# Designing a minibinder against a Komagataeibacter histidine kinase

The target is a histidine kinase from Komagataeibacter, possibly just one domain of it.

Target sequence: MLSDNVNATPLPHHNRMIFMTSPARDSADTTDDRLRRHIHDIRGHLSPAMLRADSLALSRDERTRQAARDILAALDAATGELSAMRQLLAARKS

Starting minibinder: DARERALAAREAILARFERDLATRDDPEEVFREAMERAEALVAEFPDLLSRRTLRRYFDYFASRAVERNPELEDVIDEAYDEYGF

In silico complex, binder last:
Amino acid sequence: MLSDNVNATPLPHHNRMIFMTSPARDSADTTDDRLRRHIHDIRGHLSPAMLRADSLALSRDERTRQAARDILAALDAATGELSAMRQLLAARKS
Amino acid sequence: DARERALAAREAILARFERDLATRDDPEEVFREAMERAEALVAEFPDLLSRRTLRRYFDYFASRAVERNPELEDVIDEAYDEYGF
Repeated sequence: MLSDNVNATPLPHHNRMIFMTSPARDSADTTDDRLRRHIHDIRGHLSPAMLRADSLALSRDERTRQAARDILAALDAATGELSAMRQLLAARKS
Repeated sequence: DARERALAAREAILARFERDLATRDDPEEVFREAMERAEALVAEFPDLLSRRTLRRYFDYFASRAVERNPELEDVIDEAYDEYGF
């Protein structure tokens, strides 16, 4: 069953307390959320290029396939680092 | 010939995902259905396509889905764990 509050605590009373008494925001959660957003955005920037290279890797021309595979190897390594960063952030949440 | 079939099937999956994402109200459902199609595609062409291919589809579908609904970030994070990416 899907957990209704797996990553969120209900915050309606928090909104009141923050609005009235606390000038500071929870910076640790904000920093991790910003990092998750950056990871997501980088994947979003890379993914169209990776899909284009995937198409070229299916080309009839062997030189084109090899160039595409070389490009994908580099991009796979970069996205592997992004996956590692995401896993580190997930470990911090638990 | 196998490459041509794989390329055509790939293009069909991507086009279907973009149509669904543009026209349907539930981007999480669109993401999940697109992933099912991508899994089937990789299974059909195991000599040409791999889990790395599936991860690239995942990254693309996830990015587009969260772009449409940022609240899906947590759902997508759980999906990364589910797929082992």

The structures and binding outcomes described here are all computed predictions, with no measurements behind them.

## Helix 3 and its neighbor, helix 4

In the first trial, R56Y is predicted to improve binding to the target. Arg56, on binder helix 3, lies against the target's Met50, Asp54 and Leu72 and forms salt bridges with Asp54 and Asp76. Tyrosine gives up the charge but keeps all those neighbors, adds Leu51 and hydrogen bonds to Asp76. A ring tipped with a hydroxyl plausibly suits this partly greasy, partly acidic patch.

Elsewhere, the binder's Arg10 picks up a salt bridge to target Asp54 and a hydrogen bond to Ser55, while binder residues Arg3, Leu14 and Tyr60 each lose some packing. The R56Y variant becomes the template, the best design so far and the one against which the next mutation is judged.

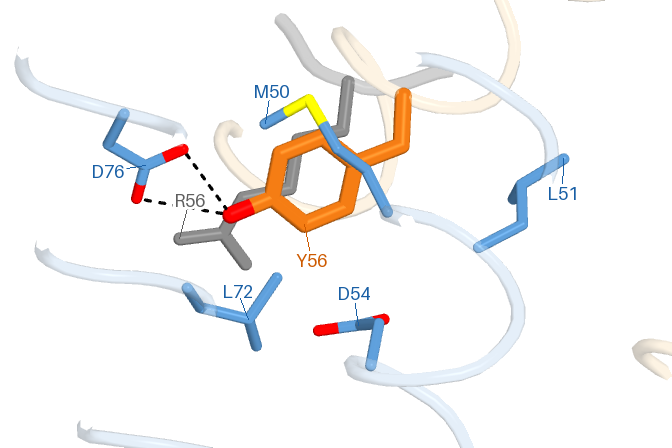
R56Y with target Met50, Leu51, Asp54, Leu72 and Asp76, showing the old side chain in gray, the new one in orange and the target's residues in blue. Each close-up shows one of several predicted models, with close polar atoms joined by dashes; a bond that most other predictions lack is treated as absent in the text.

With E82A, the predicted interaction with the target is essentially unaffected. Neither glutamate nor alanine makes a lasting contact from this position on helix 4. A hydrogen bond from binder Tyr80 to target Arg43 disappears at no apparent cost, and the template stays as it is.

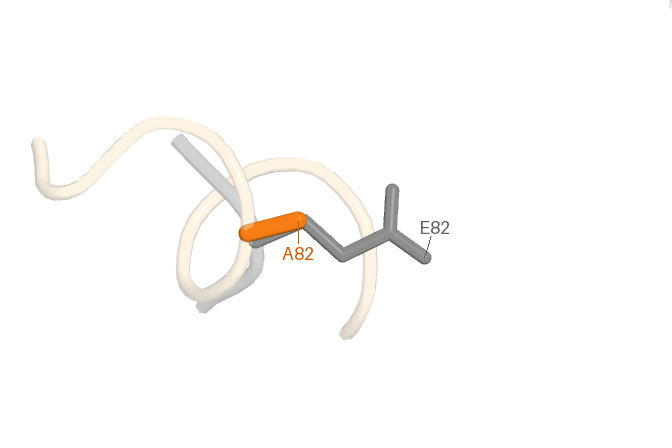
E82A, with no target residue near enough to be drawn.

Now take Y60W, which is predicted to hurt binding badly. Tyr60, a turn along helix 3 from Tyr56, rests on the target's Pro48 and Leu51. Tryptophan lies against Ser47 and Pro48 and lets go of Leu51, and binder Ser63 comes away from target Gly44. New contacts from helix 1, including a hydrogen bond from Arg3 to the backbone of target Leu58, do not make up the difference. I suspect the double ring is too bulky to sit where tyrosine does, and Tyr60 stays.

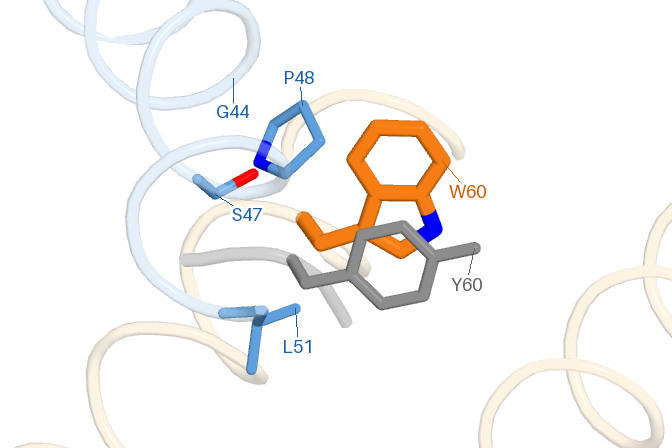
Y60W with target Gly44, Ser47, Pro48 and Leu51.

As for the Y60Q variant, it is expected to bind much worse than the template. Glutamine keeps the contact with target Leu51 and hydrogen bonds to Ser47, but leaves Pro48. The binder's Arg3 again reaches the target backbone, while its Asp77 loses a salt bridge to target Arg86. A flexible amide may be a poor substitute for a flat ring on this surface, even with a hydrogen bond to offer. The mutation is dropped.

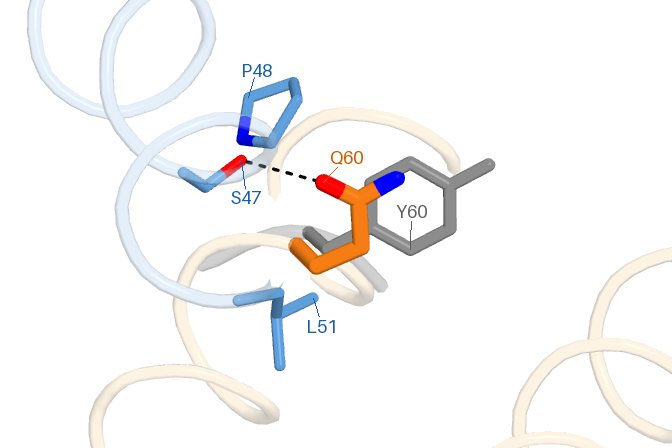
Y60Q with target Ser47, Pro48 and Leu51.

## Helix 1 and the periphery

I'd call R10K a winner for predicted binding. From helix 1, Arg10 forms a salt bridge with target Asp54 and hydrogen bonds to Ser55 and the backbone of Leu51. Lysine keeps just the salt bridge and the packing against Ser55. Binder Thr53 now settles against Asp54, while binder Tyr80 loses its hydrogen bond to target Arg43.

The slimmer side chain may deliver the same charge while leaving more room around Asp54, though the contacts alone do not make the gain obvious. The template now carries R56Y+R10K.

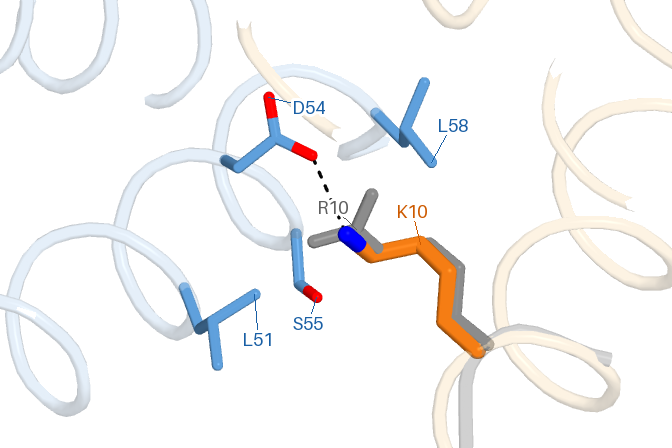
R10K with target Leu51, Asp54, Ser55 and Leu58.

The modelled interaction of the K10M variant loses a great deal of strength against the template. Methionine is about as long as lysine but uncharged, and it only grazes the target's Asp54, Ser55 and Leu58. The salt bridge is gone, as is the packing of binder Thr53 on Asp54. Since arginine and lysine both serve here, the positive charge is probably what matters, and Lys10 is kept.

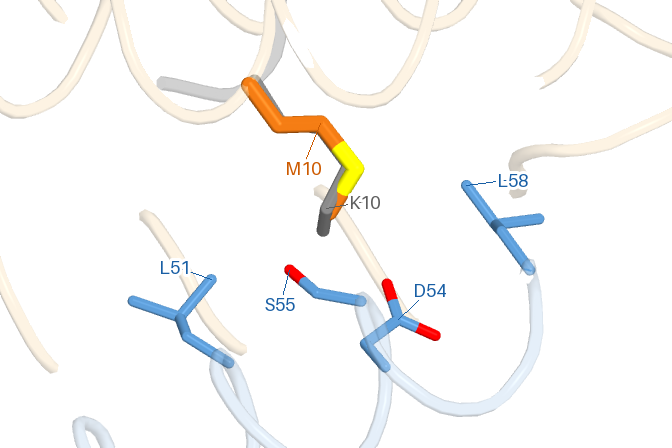
K10M with target Leu51, Asp54, Ser55 and Leu58.

Introduced at the binder's C-terminus, F85Y has no appreciable effect on predicted binding. Phe85 only brushes the target's Arg43 and Ser83. The tyrosine variant makes a backbone hydrogen bond with target Arg86, while binder Arg55 loses its hydrogen bond to target Thr79. The exchange seems to come out even, and the template is unchanged.

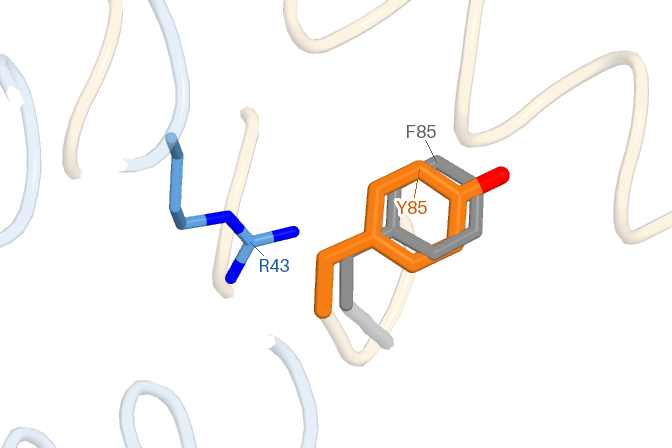
F85Y with target Arg43.

The computed interaction between the target and the L14I variant is much the same as before. Both side chains sit on helix 1 at the very fringe of target Leu51, so moving the branch point presumably changes little. Binder Tyr80 regains its hydrogen bond to target Arg43, again without shifting the outcome. Leu14 stays.

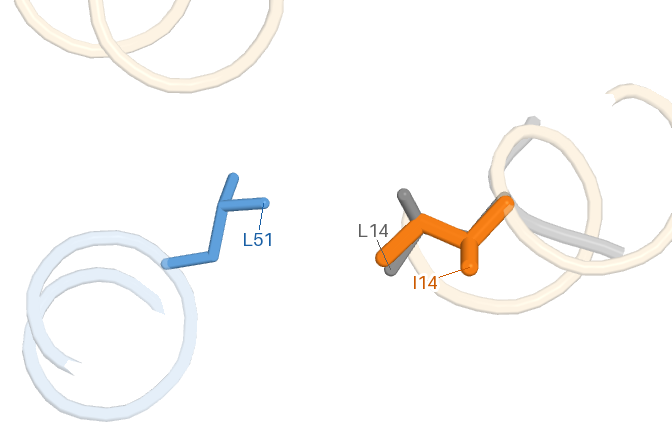
L14I with target Leu51.

Turning to E73A, it doesn't noticeably change predicted binding. Glu73, on helix 4, lies against the target's Arg37 and forms a salt bridge with it, whereas alanine hardly reaches it. That ion pair seems to be worth little, as is common when water can solvate both charges nearly as well. The template keeps Glu73.

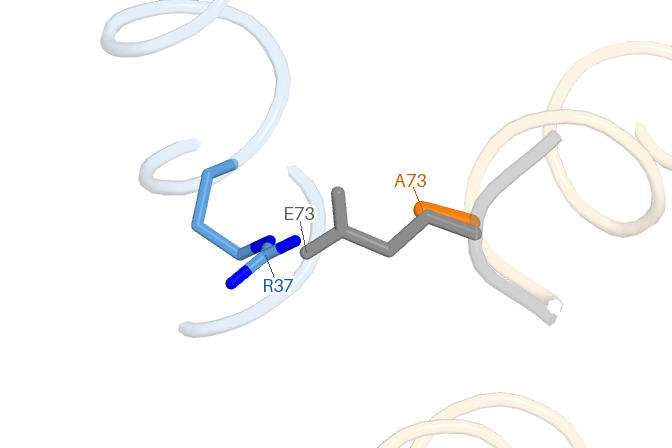
E73A with target Arg37.

The A8R variant is expected to bind about as well as the template. Although it lies on helix 1, position 8 makes no persistent contact with the target as either alanine or arginine. The added charge has no partner across the interface, and it is not carried forward.

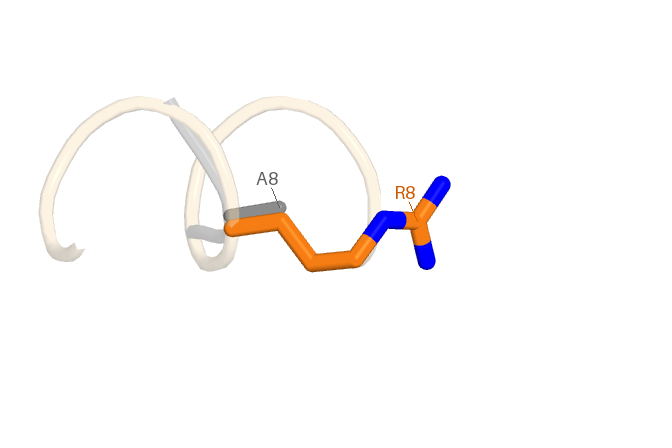
A8R, with no target residue within drawing range.

## Helix 3 over the target's Leu51

I'd count Y57K a heavy loser for predicted binding. Tyr57, on helix 3, packs against the target's Leu51, as its binder neighbors Tyr56 and Tyr60 do. With lysine there is no reliable model of the complex, so there are no new contacts to read. My inference is that a charged, flexible chain cannot replace a ring covering a leucine, even with target Asp54 nearby. Tyr57 stays.

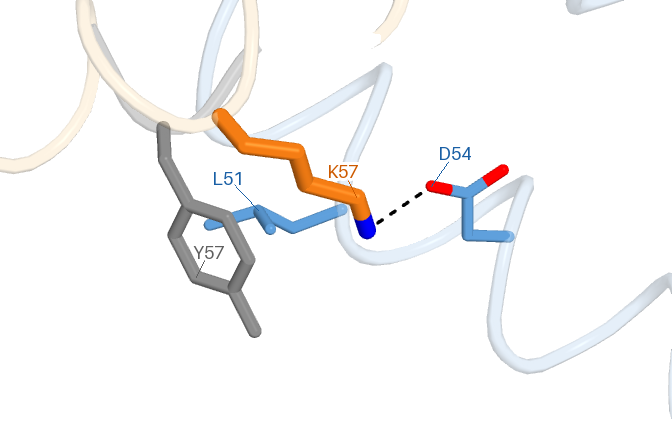
Y57K with target Leu51 and Asp54.

The Y57H variant also falls far short of the template's predicted strength. Histidine retains a ring, yet the binder again cannot be placed on the target with any confidence. Aromaticity alone appears insufficient, perhaps because imidazole is smaller and much more polar than the tyrosine ring that covers target Leu51. It is not adopted.

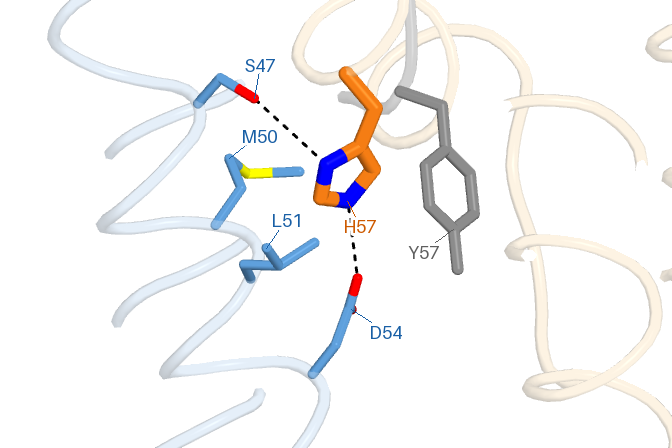
Y57H with target Ser47, Met50, Leu51 and Asp54.

When introduced into this binder, Y57A impairs predicted binding, though less severely. A bound arrangement survives, with alanine only just reaching target Leu51. Several other contacts loosen: binder Leu7 with target Leu58, binder Lys10 with Ser55, and binder Glu73 with Arg37. In return, Lys10 hydrogen bonds to the backbone of Leu51, and binder Leu49 meets Leu58.

It looks as though removing the ring is costly, and putting a polar group in its place costlier still. The template keeps its tyrosine.

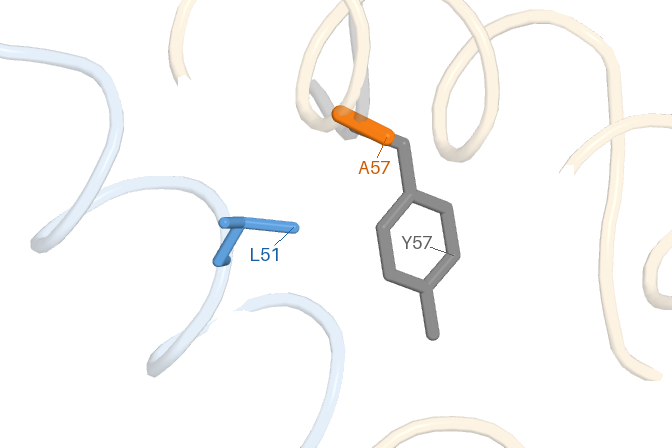
Y57A with target Leu51.

With Y60H, the modelled interaction is about as good as the template's. Histidine gives up tyrosine's contact with target Pro48, but holds on to Leu51 and both packs against and hydrogen bonds to Ser47. Glutamine makes similar contacts and fares far worse, so the hydrogen bond is unlikely to be the explanation. Taken with tryptophan, this suggests that position 60 prefers a single flat ring. Having gained nothing, the template retains Tyr60.

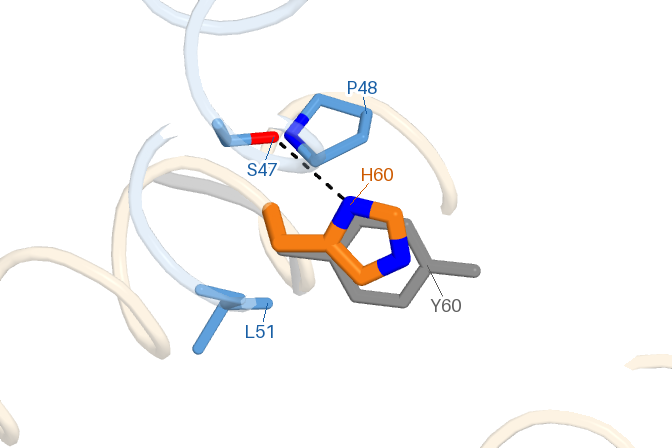
Y60H with target Ser47, Pro48 and Leu51.

Consider Y57N, which is predicted to hurt binding severely. Replacing the ring that covers target Leu51 with a short amide leaves no trustworthy bound structure. Lysine, histidine and asparagine differ in size and charge but are all polar, which fits the idea that this position needs a broad nonpolar face. Tyrosine could also be supporting the binder's own fold, a role these contacts cannot reveal. It stays in place.

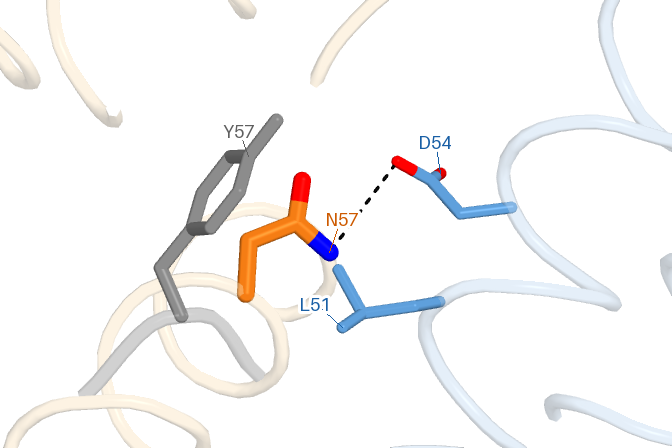
Y57N with target Leu51 and Asp54.

## The flanks of the interface

The E73I variant is expected to bind the target better than the template does. Isoleucine forfeits glutamate's salt bridge with target Arg37, but still lies along that side chain and now contacts His40 too. Since alanine removes the charge without any gain, the benefit probably comes from the added nonpolar bulk. An arginine's aliphatic stem and a histidine's face are both reasonable surfaces for it. The template becomes R56Y+R10K+E73I.

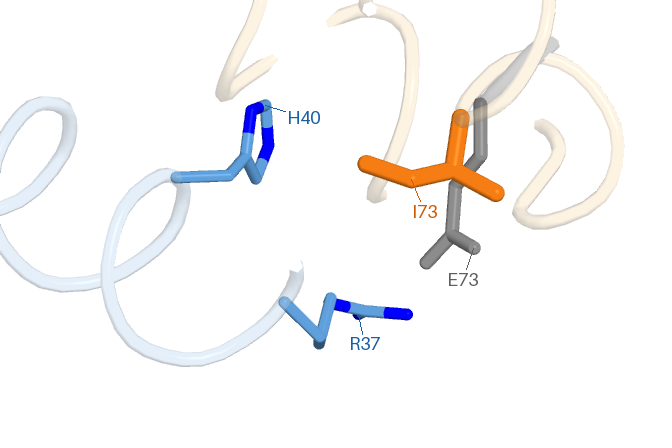
E73I with target Arg37 and His40.

I'd call A6V neutral for predicted binding. On helix 1, alanine skims the target's Leu58 and valine packs properly against it. The contacts do not explain why this earns nothing, although valine's lower helix propensity could offset a small gain. Ala6 is retained.

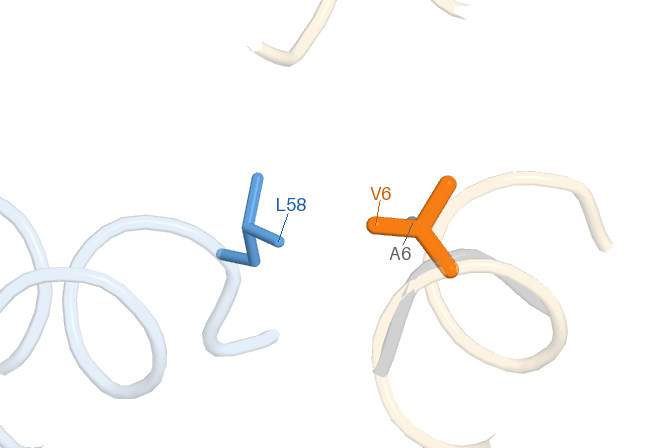
A6V with target Leu58.

The R3Y variant roughly keeps the template's computed strength. Arg3, near the start of helix 1, leans on target Leu58 with its charge close to that of target Arg65. Tyrosine preserves the packing and removes the like-charge pairing. Any repulsion there was presumably weak, and the template keeps Arg3.

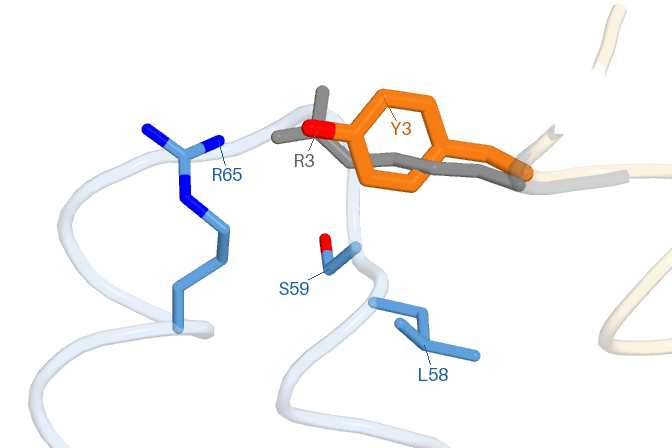
R3Y with target Leu58, Ser59 and Arg65.

Introducing R55K has no real effect on predicted binding. Arg55, on helix 3, forms a salt bridge with target Asp76 while sitting near the positive Arg43. Lysine keeps the bridge, avoids that close approach and hydrogen bonds to target Thr79. Either basic residue seems adequate, and Arg55 stays.

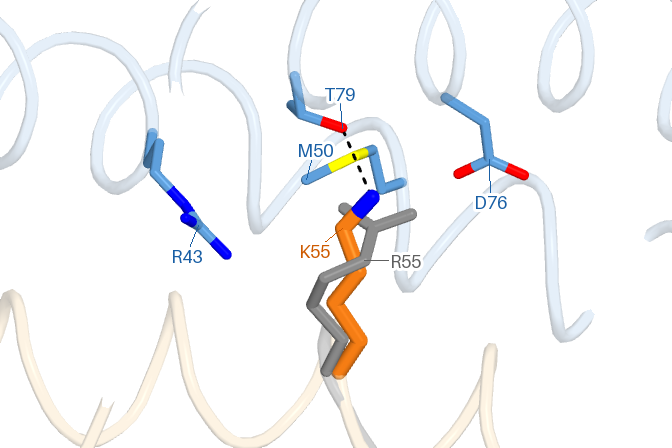
R55K with target Arg43, Met50, Asp76 and Thr79.

## What the target wants

The best design overall is R56Y+R10K+E73I. It is predicted to bind far better than the starting design, with a confidently modelled interface.

Its sequence is: DARERALAAKEAILARFERDLATRDDPEEVFREAMERAEALVAEFPDLLSRRTLRYYFDYFASRAVERNPELIDVIDEAYDEYGF

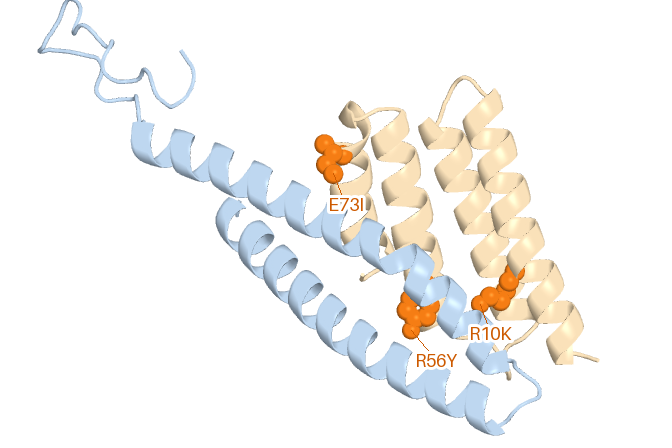
The whole final complex, with the target in pale blue, the binder in pale orange and the side chains that differ from the start as orange spheres.

The predictions favor a cluster of rings on binder helix 3, gathered around the target's Leu51. Tyrosine at 56 covers the patch formed with Met50 and Leu72 while hydrogen bonding to Asp76. Position 57 wants its tyrosine, since alanine is worse and the polar replacements are far worse. Position 60 accepts a single ring, tyrosine or histidine, whereas tryptophan and glutamine should be avoided.

Beside that cluster, the models favor a positive charge at binder position 10 to meet target Asp54, preferably lysine, and strongly disfavor neutral methionine. At binder position 73 they prefer isoleucine against the target's Arg37 and His40 to a salt bridge. A charged target residue therefore does not always call for the opposite charge.

The substitutions tried at binder positions 3, 6, 8, 14, 55, 82 and 85 make little predicted difference. In the final model, the binder's Leu7 and Leu48 pack on target Leu58, and its Asp59, Asp77 and Asp81 pair with target Arg43 or Arg86, but none of these is mutated, so their contribution remains untested.